# Mutations in a minibinder against a probable GMP synthase

The target was the N-acetyltransferase domain of the probable glutamine-hydrolyzing GMP synthase from Helicobacter hepaticus.

Target sequence: LSFDIFSHHKFPQMLTALLDLWEDSVQASHIFLTKQHIAEIRLEVKAALQSSQNIITATDKKDFLGFIGVEKNKIEMLFVASSVFRKGIGKALLKEALERYLKDYPYILVDCNEQNTQGLAFYKSLGFEKVGMSEKDSAGRDFPIVHLKVSKAILKKALE

Starting minibinder, 91 residues: MKVRSKKQAKRALFVMFLVYFNDPELMAFLKEKAKEDPLFKRGLEALTAFYENGSEDFDPEEDGEGLTPEDTTRFMDRFDELREEFKRLKQ

Backbone model:
């Protein structure tokens, strides 16, 4: 699978494409969400994308394959198109984010829905460990969140 | 390349936009090739207009300075061809 990685460019024109990618991804990976939940969360993701400074995208010749958003030492968003799950896109995005934005932090953080078993498996495979849990998501919905942490050294080695 | 929907066409052109504007050496190479290829030159001008306009609603047929779907397909194919040529020259 051949793809490109782009960073340092945030265009208003990307917004709808990344939201559609997010929706495709969560429909396949977050089957516990109803269509109504996805519609509500889409507005939250839109706001997050509009305010985010550190977005990295993966593309083929025709479309976006995934994106990662980071802030300080935390992965705020990481989504891959359902058609290319387990093709190395998530690792490639995180590798670029580590080299560009995360390398100066001793630990990297990410939150993952407890019910997103594919996402938890992905982070565990890279050495992330559970350090806490919230019973509700950031908007107060009854979707538990696992709080994950990994040292930079372990993450860098796992991404080699 | 045949694109099945306007949404897919916009996405492909947006990817080409990212490629074009993120690589100044490629940009210069493509501009040089465009000097003797009027359709390709119009396509690059449409990408530039898309970038400067900032519109999510950009439609290459309606907003791309009169490019037909056939012309857009020819532009996209030529862009891909020239990008691969550029990559080989850089290896």

Every binding outcome came from a computed assessment of a predicted structure, and nothing was measured.

## Trial 1: R11M

Mutating the binder from R to M at position 11 was predicted to be deleterious. In helix 1, R11 had formed salt bridges with target D20 and D63. The variant could not be placed reliably, but methionine's inability to pair with these acids offered a likely explanation.

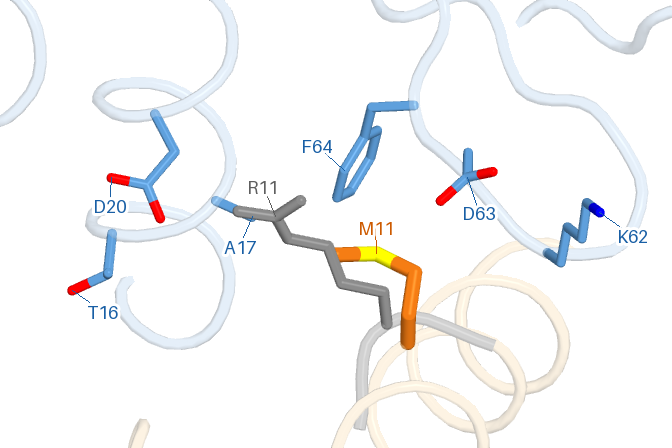
R to M at position 11 near target D20 and D63, with the old side chain gray, the new orange and target residues blue. Only one of the repeated predictions is pictured each time, with dashes for its possible hydrogen bonds; the discussion ignores those that don't recur across predictions.

## Trial 2: V15W and N22T

Together, V to W at position 15 and N to T at position 22 were predicted to be neutral and were not kept. Valine had rested against target T59, K61 and D63, whereas tryptophan met D60 and K61 and hydrogen-bonded to D4. Threonine only grazed target F6, and the salt bridges to target D20 disappeared, so gains and losses may have cancelled.

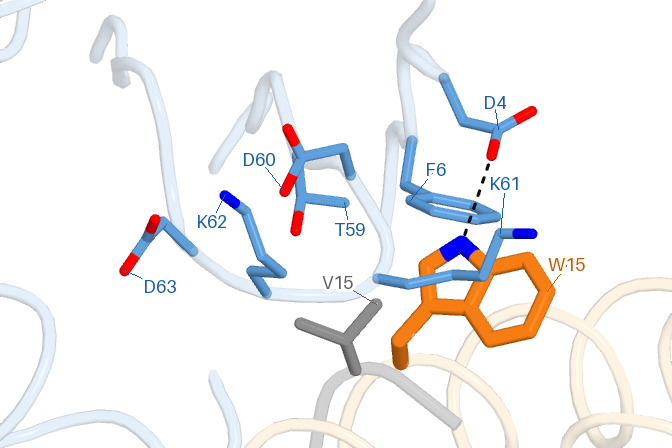
V to W at position 15 among target D4, T59, D60 and K61.

## Trial 3: D80E

Predicted affinity was essentially unchanged by D to E at position 80, and the starting design remained the incumbent. The longer acid, in helix 4, turned a marginal contact with target K61 into a fuller one without evident benefit.

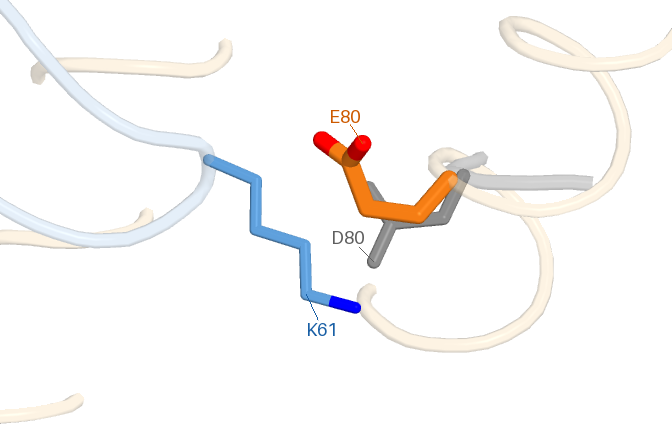
D to E at position 80 beside target K61.

## Trial 4: A12D and F14Y

With A to D at position 12 and F to Y at position 14, predicted affinity decreased. Binder A12 had brushed target K61 and K62, while F14 had lain against target Q13, M14 and F64. No dependable complex emerged, leaving the cause unresolved.

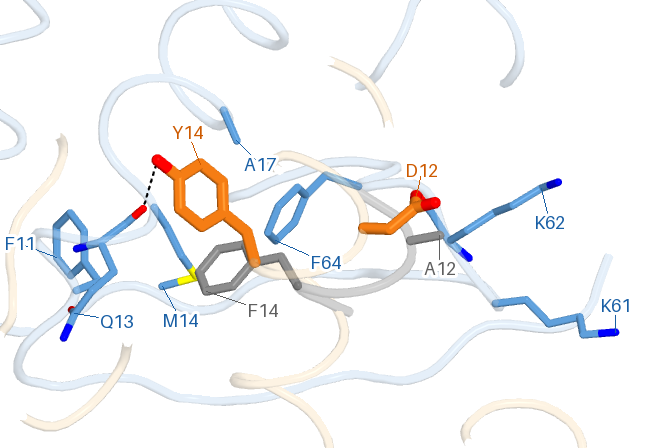
F to Y at position 14 and A to D at position 12, near target M14, K62 and F64.

## Trial 5: F14Y, F17T and E56D

The combination of F to Y at position 14, F to T at position 17 and E to D at position 56 was predicted to be beneficial and became the incumbent. Tyrosine added contacts with target F11 and A17 and a hydrogen bond to the Q13 backbone, while threonine preserved contact with target F11. In the binder's loop, glutamate had touched target Q13 and L15, whereas aspartate hydrogen-bonded to the backbone and side chain of target T16. These polar bonds may have helped, although no mutation could be credited alone.

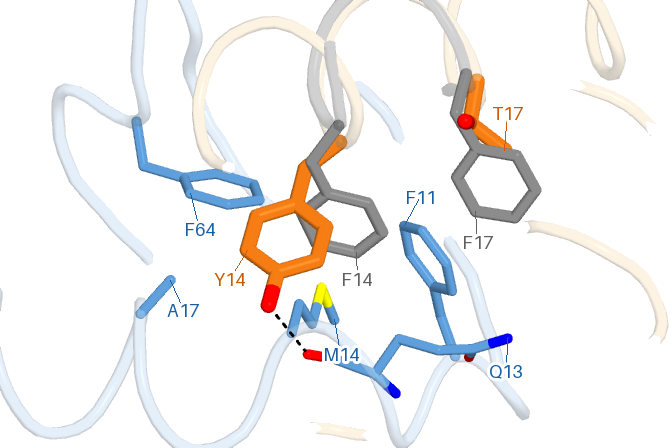
F to Y at position 14 and F to T at position 17, with target F11, Q13 and A17.

## Trial 6: V15A and G54L

Pairing V to A at position 15 with G to L at position 54 was predicted to be very harmful. The binding arrangement became uncertain. Alanine may have underfilled the space beside target T59, K61 and D63, or leucine may have strained the loop where glycine's backbone had bonded to target Q13.

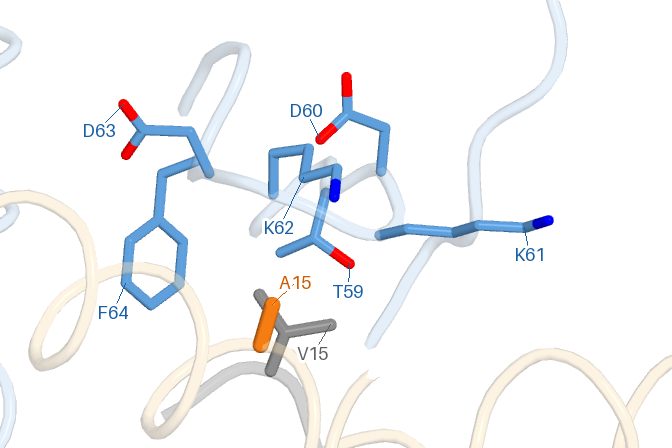
V to A at position 15 near target T59, K61 and D63.

## Trial 7: R4L and Y14V

The variant carrying R to L at position 4 and Y to V at position 14 was superior by the score and replaced the incumbent. Neither residue at position 4 engaged the target steadily. Valine gave up tyrosine's hydrogen bond and its contact with target A17 but still reached F11, Q13, M14 and F64. A ring thus seemed unnecessary on this largely hydrophobic patch, though the contacts did not explain the gain.

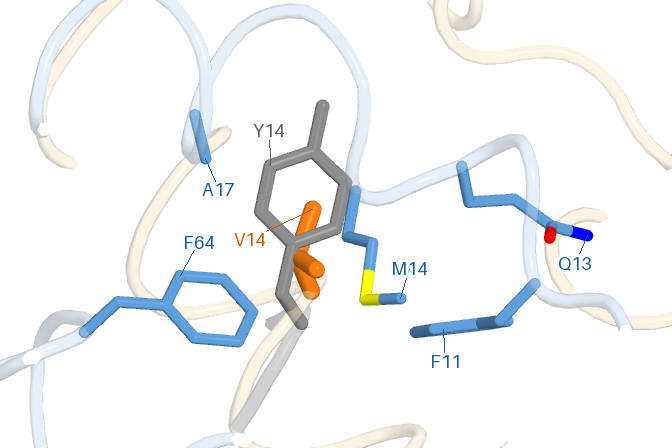
Y to V at position 14 among target F11, Q13, M14 and F64.

## Trial 8: V15Y, L18N and S55D

After V to Y at position 15, L to N at position 18 and S to D at position 55, predicted affinity decreased sharply. Leucine had contacted target F6, H8, F11 and F64, of which asparagine retained only F6. Tyrosine bonded to target D4 but left D63 and F64, and position 55 stayed peripheral. Poorer coverage of the target's aromatic residues was a plausible cause, especially as binder V14 and T17 also lost target F11.

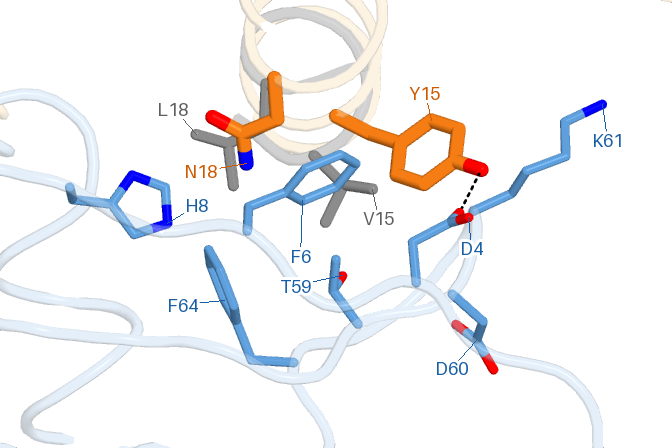
V to Y at position 15 and L to N at position 18, with target D4, F6 and F64.

## Trial 9: R11H, F50W and E84D

The mutations R to H at position 11, F to W at position 50 and E to D at position 84 were jointly predicted to be harmless, but were not adopted. Histidine replaced the salt bridges to target D20 and D63 with hydrogen bonds. Tryptophan kept the backbone bond to target Q13, and aspartate still paired with target K61. Retaining these partners probably accounted for the tolerance.

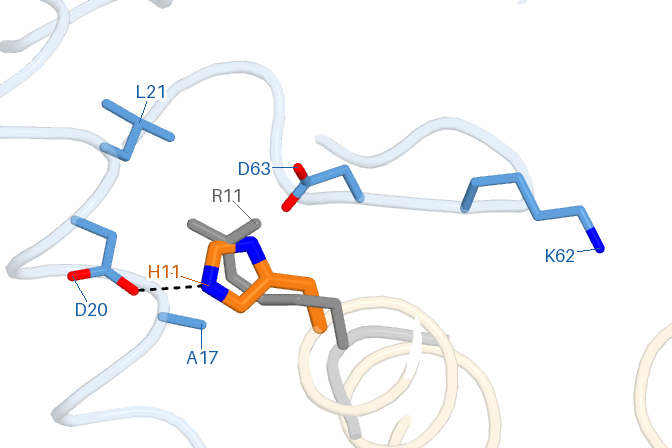
R to H at position 11 beside target A17, D20 and D63.

## Trial 10: V15K and T17W

Introducing V to K at position 15 and T to W at position 17 was predicted to be strongly deleterious. No trustworthy binding geometry was obtained. Lysine may have buried a charge where valine had met target T59, D63 and F64, and tryptophan may have crowded threonine's site beside target F11.

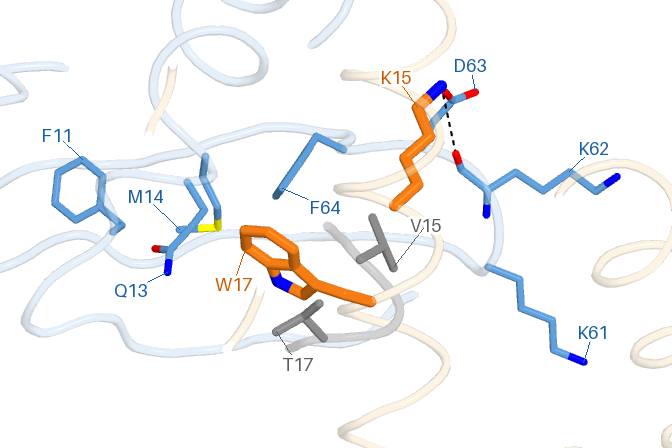
V to K at position 15 and T to W at position 17, near target F11, D63 and F64.

## Trial 11: D56E

The reversion from D to E at position 56 was predicted to be neutral, so aspartate stayed. Both acids touched target Q13 and hydrogen-bonded to T16, suggesting that either length could position the carboxylate in this background.

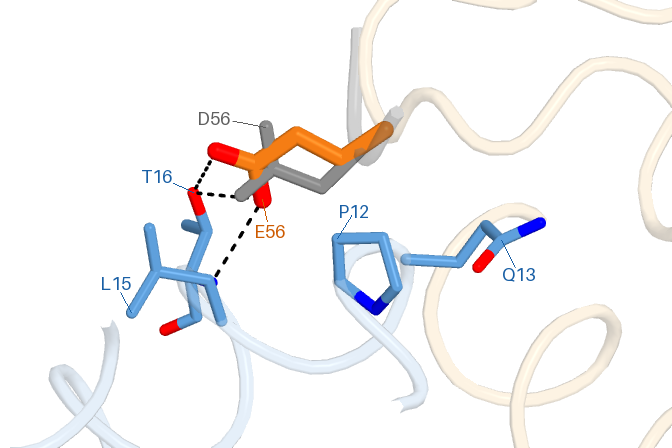
D to E at position 56 with target Q13 and T16.

## Trial 12: K7H and N22M

Changing K to H at position 7 and N to M at position 22 gave a design far inferior by the score. Histidine, shorter and mostly uncharged, lost the salt bridge to target D20. Methionine left target F6 and only skimmed D4, while binder L18 lost target H8. Helix 1 may therefore have loosened toward both ends.

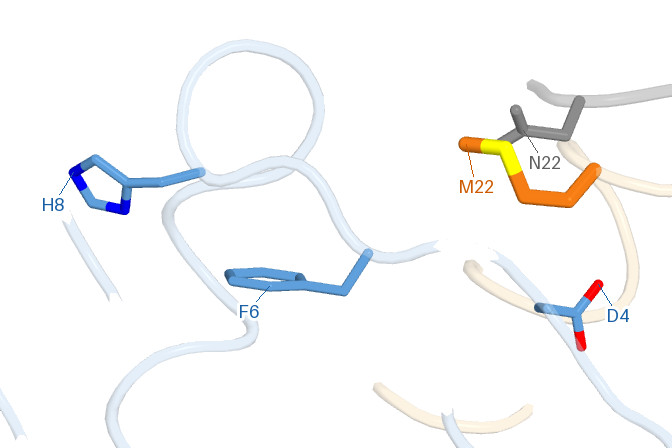
N to M at position 22 near target D4, F6 and H8.

## Trial 13: T17W, F50S and D56E

Combining T to W at position 17, F to S at position 50 and D to E at position 56 was predicted to be harmful. Tryptophan added contact with target Q13, but serine lost phenylalanine's packing and backbone bond there. Glutamate no longer hydrogen-bonded to target T16. Since that mutation alone had been neutral, the other two were the likelier causes.

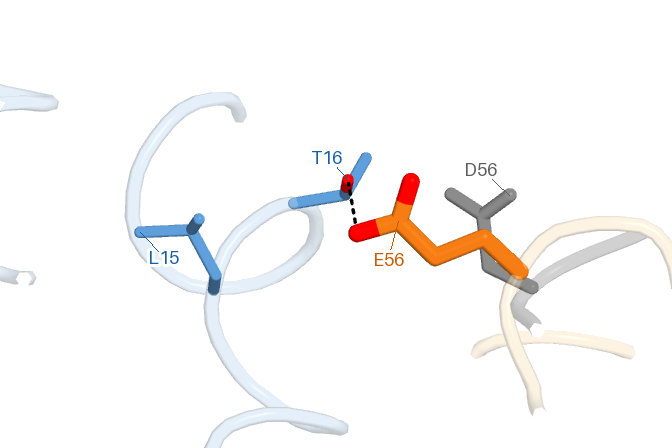
D to E at position 56 near target L15 and T16, with the old binder superimposed on the new pose.

## Trial 14: K10E, R11K and N53L

With K to E at position 10, R to K at position 11 and N to L at position 53, the design was inferior by the score. Positions 10 and 53 had no persistent target contact before or after. Lysine still touched target D63 but formed neither of arginine's salt bridges, suggesting that positive charge alone could not replace the broad guanidinium group.

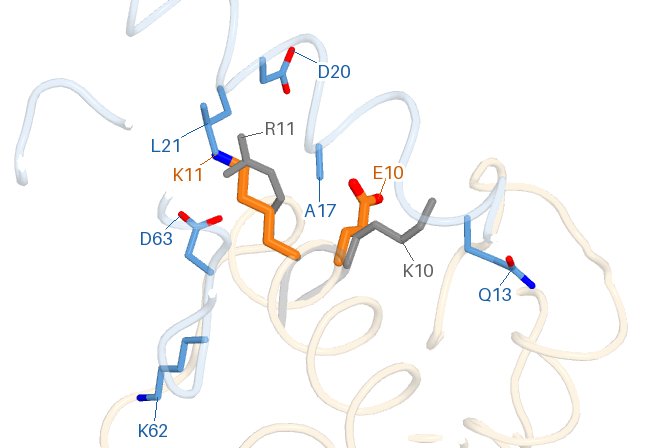
R to K at position 11 and K to E at position 10, near target D20 and D63.

## Trial 15: V14W, V19I and D56L

The set of V to W at position 14, V to I at position 19 and D to L at position 56 greatly decreased predicted affinity. Without a reliable complex, explanations remained tentative. Tryptophan may have overfilled the patch at target F11, M14 and F64, isoleucine added bulk where valine had met target F6, and leucine's side chain could not hydrogen-bond to target T16.

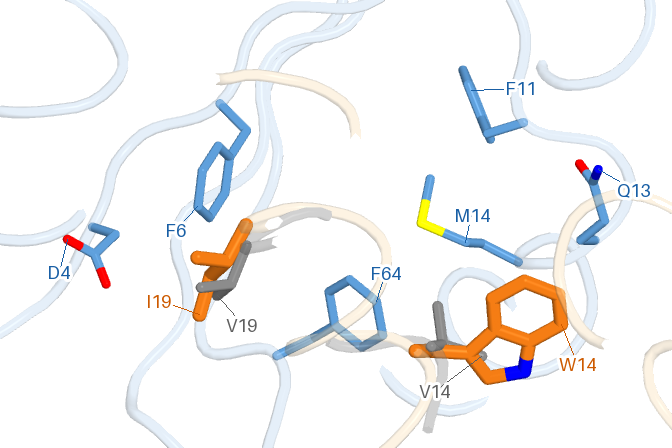
V to W at position 14 and V to I at position 19, with target F6, F11 and F64.

## Trial 16: L18F

On its own, L to F at position 18 was predicted to be severely deleterious. Phenylalanine kept target F6, F11 and F64 while exchanging H8 for M14. So modest a change in contacts hardly explained the loss, but a rigid, flat ring may have fitted this aromatic cluster less well than branched leucine.

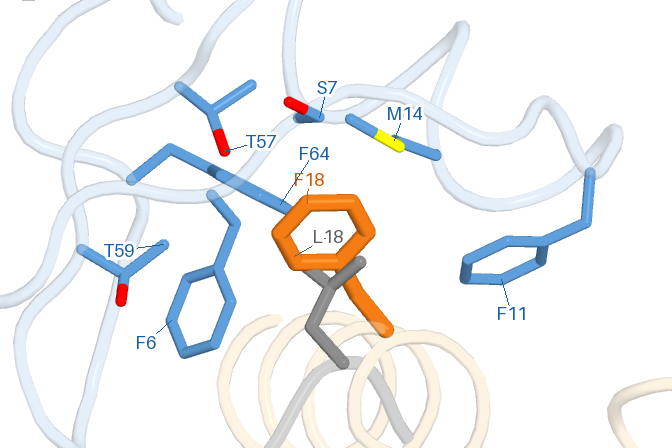
L to F at position 18 among target F6, F11, M14 and F64.

## Trial 17: R11N, A12E and E52Q

Following R to N at position 11, A to E at position 12 and E to Q at position 52, predicted affinity decreased. Asparagine hydrogen-bonded to target D63 but no longer reached A17 or D20. Binder E12 kept the backbone bond to target K62 and added packing there, while position 52 lost a faint contact with target Q13. The shortened reach at position 11 seemed the likeliest cause.

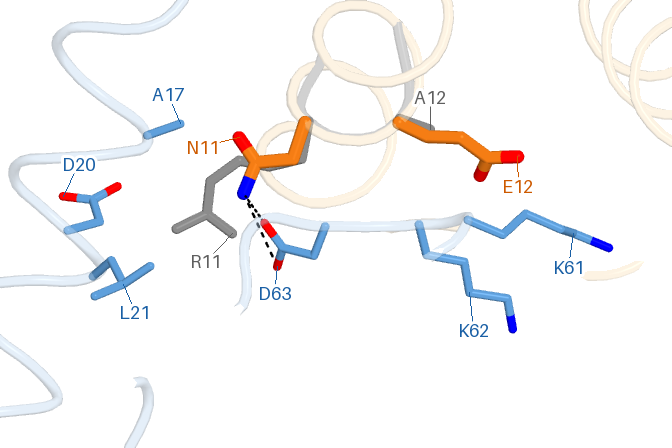
R to N at position 11 and A to E at position 12, near target D20, K62 and D63.

## Trial 18: F50L

The single mutation F to L at position 50 was predicted to be highly beneficial and was carried forward. In helix 3, leucine preserved both the packing and the backbone bond with target Q13. Elsewhere, binder R11, V15 and D56 gained packing against target D20, K62 and L15, respectively, while binder V14 lost target Q13 and binder Y51 lost target F11. The smaller side chain may have let the binder settle more favorably, although the local contacts did not reveal why.

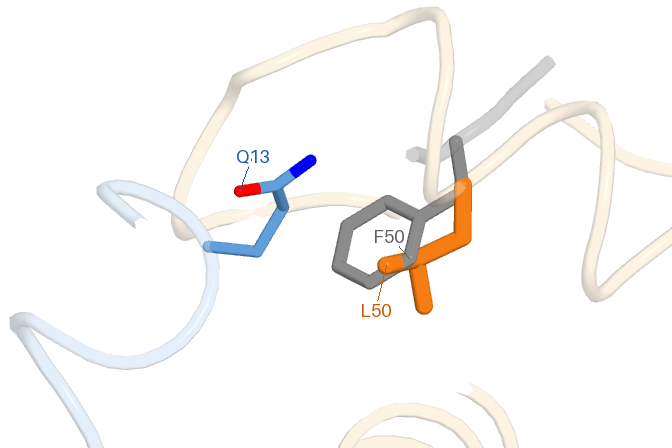
F to L at position 50 beside target Q13.

## The final design and the target's preferences

The design from trial 18 was the best overall and far superior to the start by the score. It differed from the start in carrying L4, V14, T17, L50 and D56.

Final sequence: MKVLSKKQAKRALVVMTLVYFNDPELMAFLKEKAKEDPLFKRGLEALTALYENGSDDFDPEEDGEGLTPEDTTRFMDRFDELREEFKRLKQ

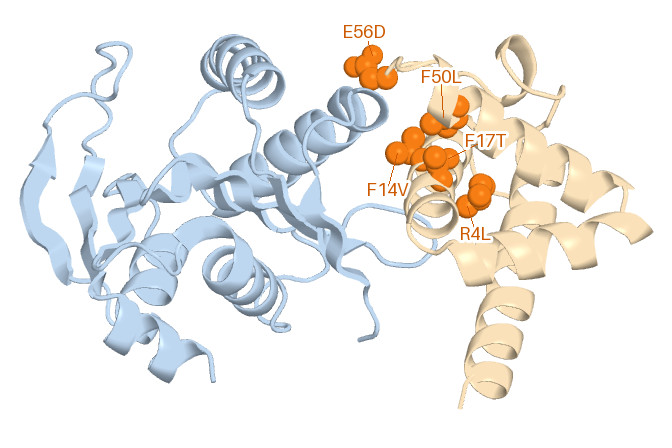
The final complex, with the target pale blue, the binder pale orange and side chains that differ from the start as orange spheres.

The predictions favored compact aliphatic side chains on helix 1, facing target F6, F11, M14 and F64. Leucine at position 18 had the clearest support, accompanied by valines at 14, 15 and 19. Beside this core, they favored binder K7 paired with target D20, and a residue at position 11 that engaged both target D20 and D63, as arginine did and histidine did in one combination. Around target Q13 and T16, they favored leucine at binder position 50 and either acid at 56. Binder N22 against target F6 and binder R83 paired with target D4 also lined the final interface, though neither was tested alone.

The clearest choices to avoid were phenylalanine at position 18 and methionine at 11. Evidence from combined mutations also weighed, less certainly, against asparagine at 18, lysine or asparagine at 11, tryptophan at 14 or 17, alanine, lysine or tyrosine at 15, and serine at 50.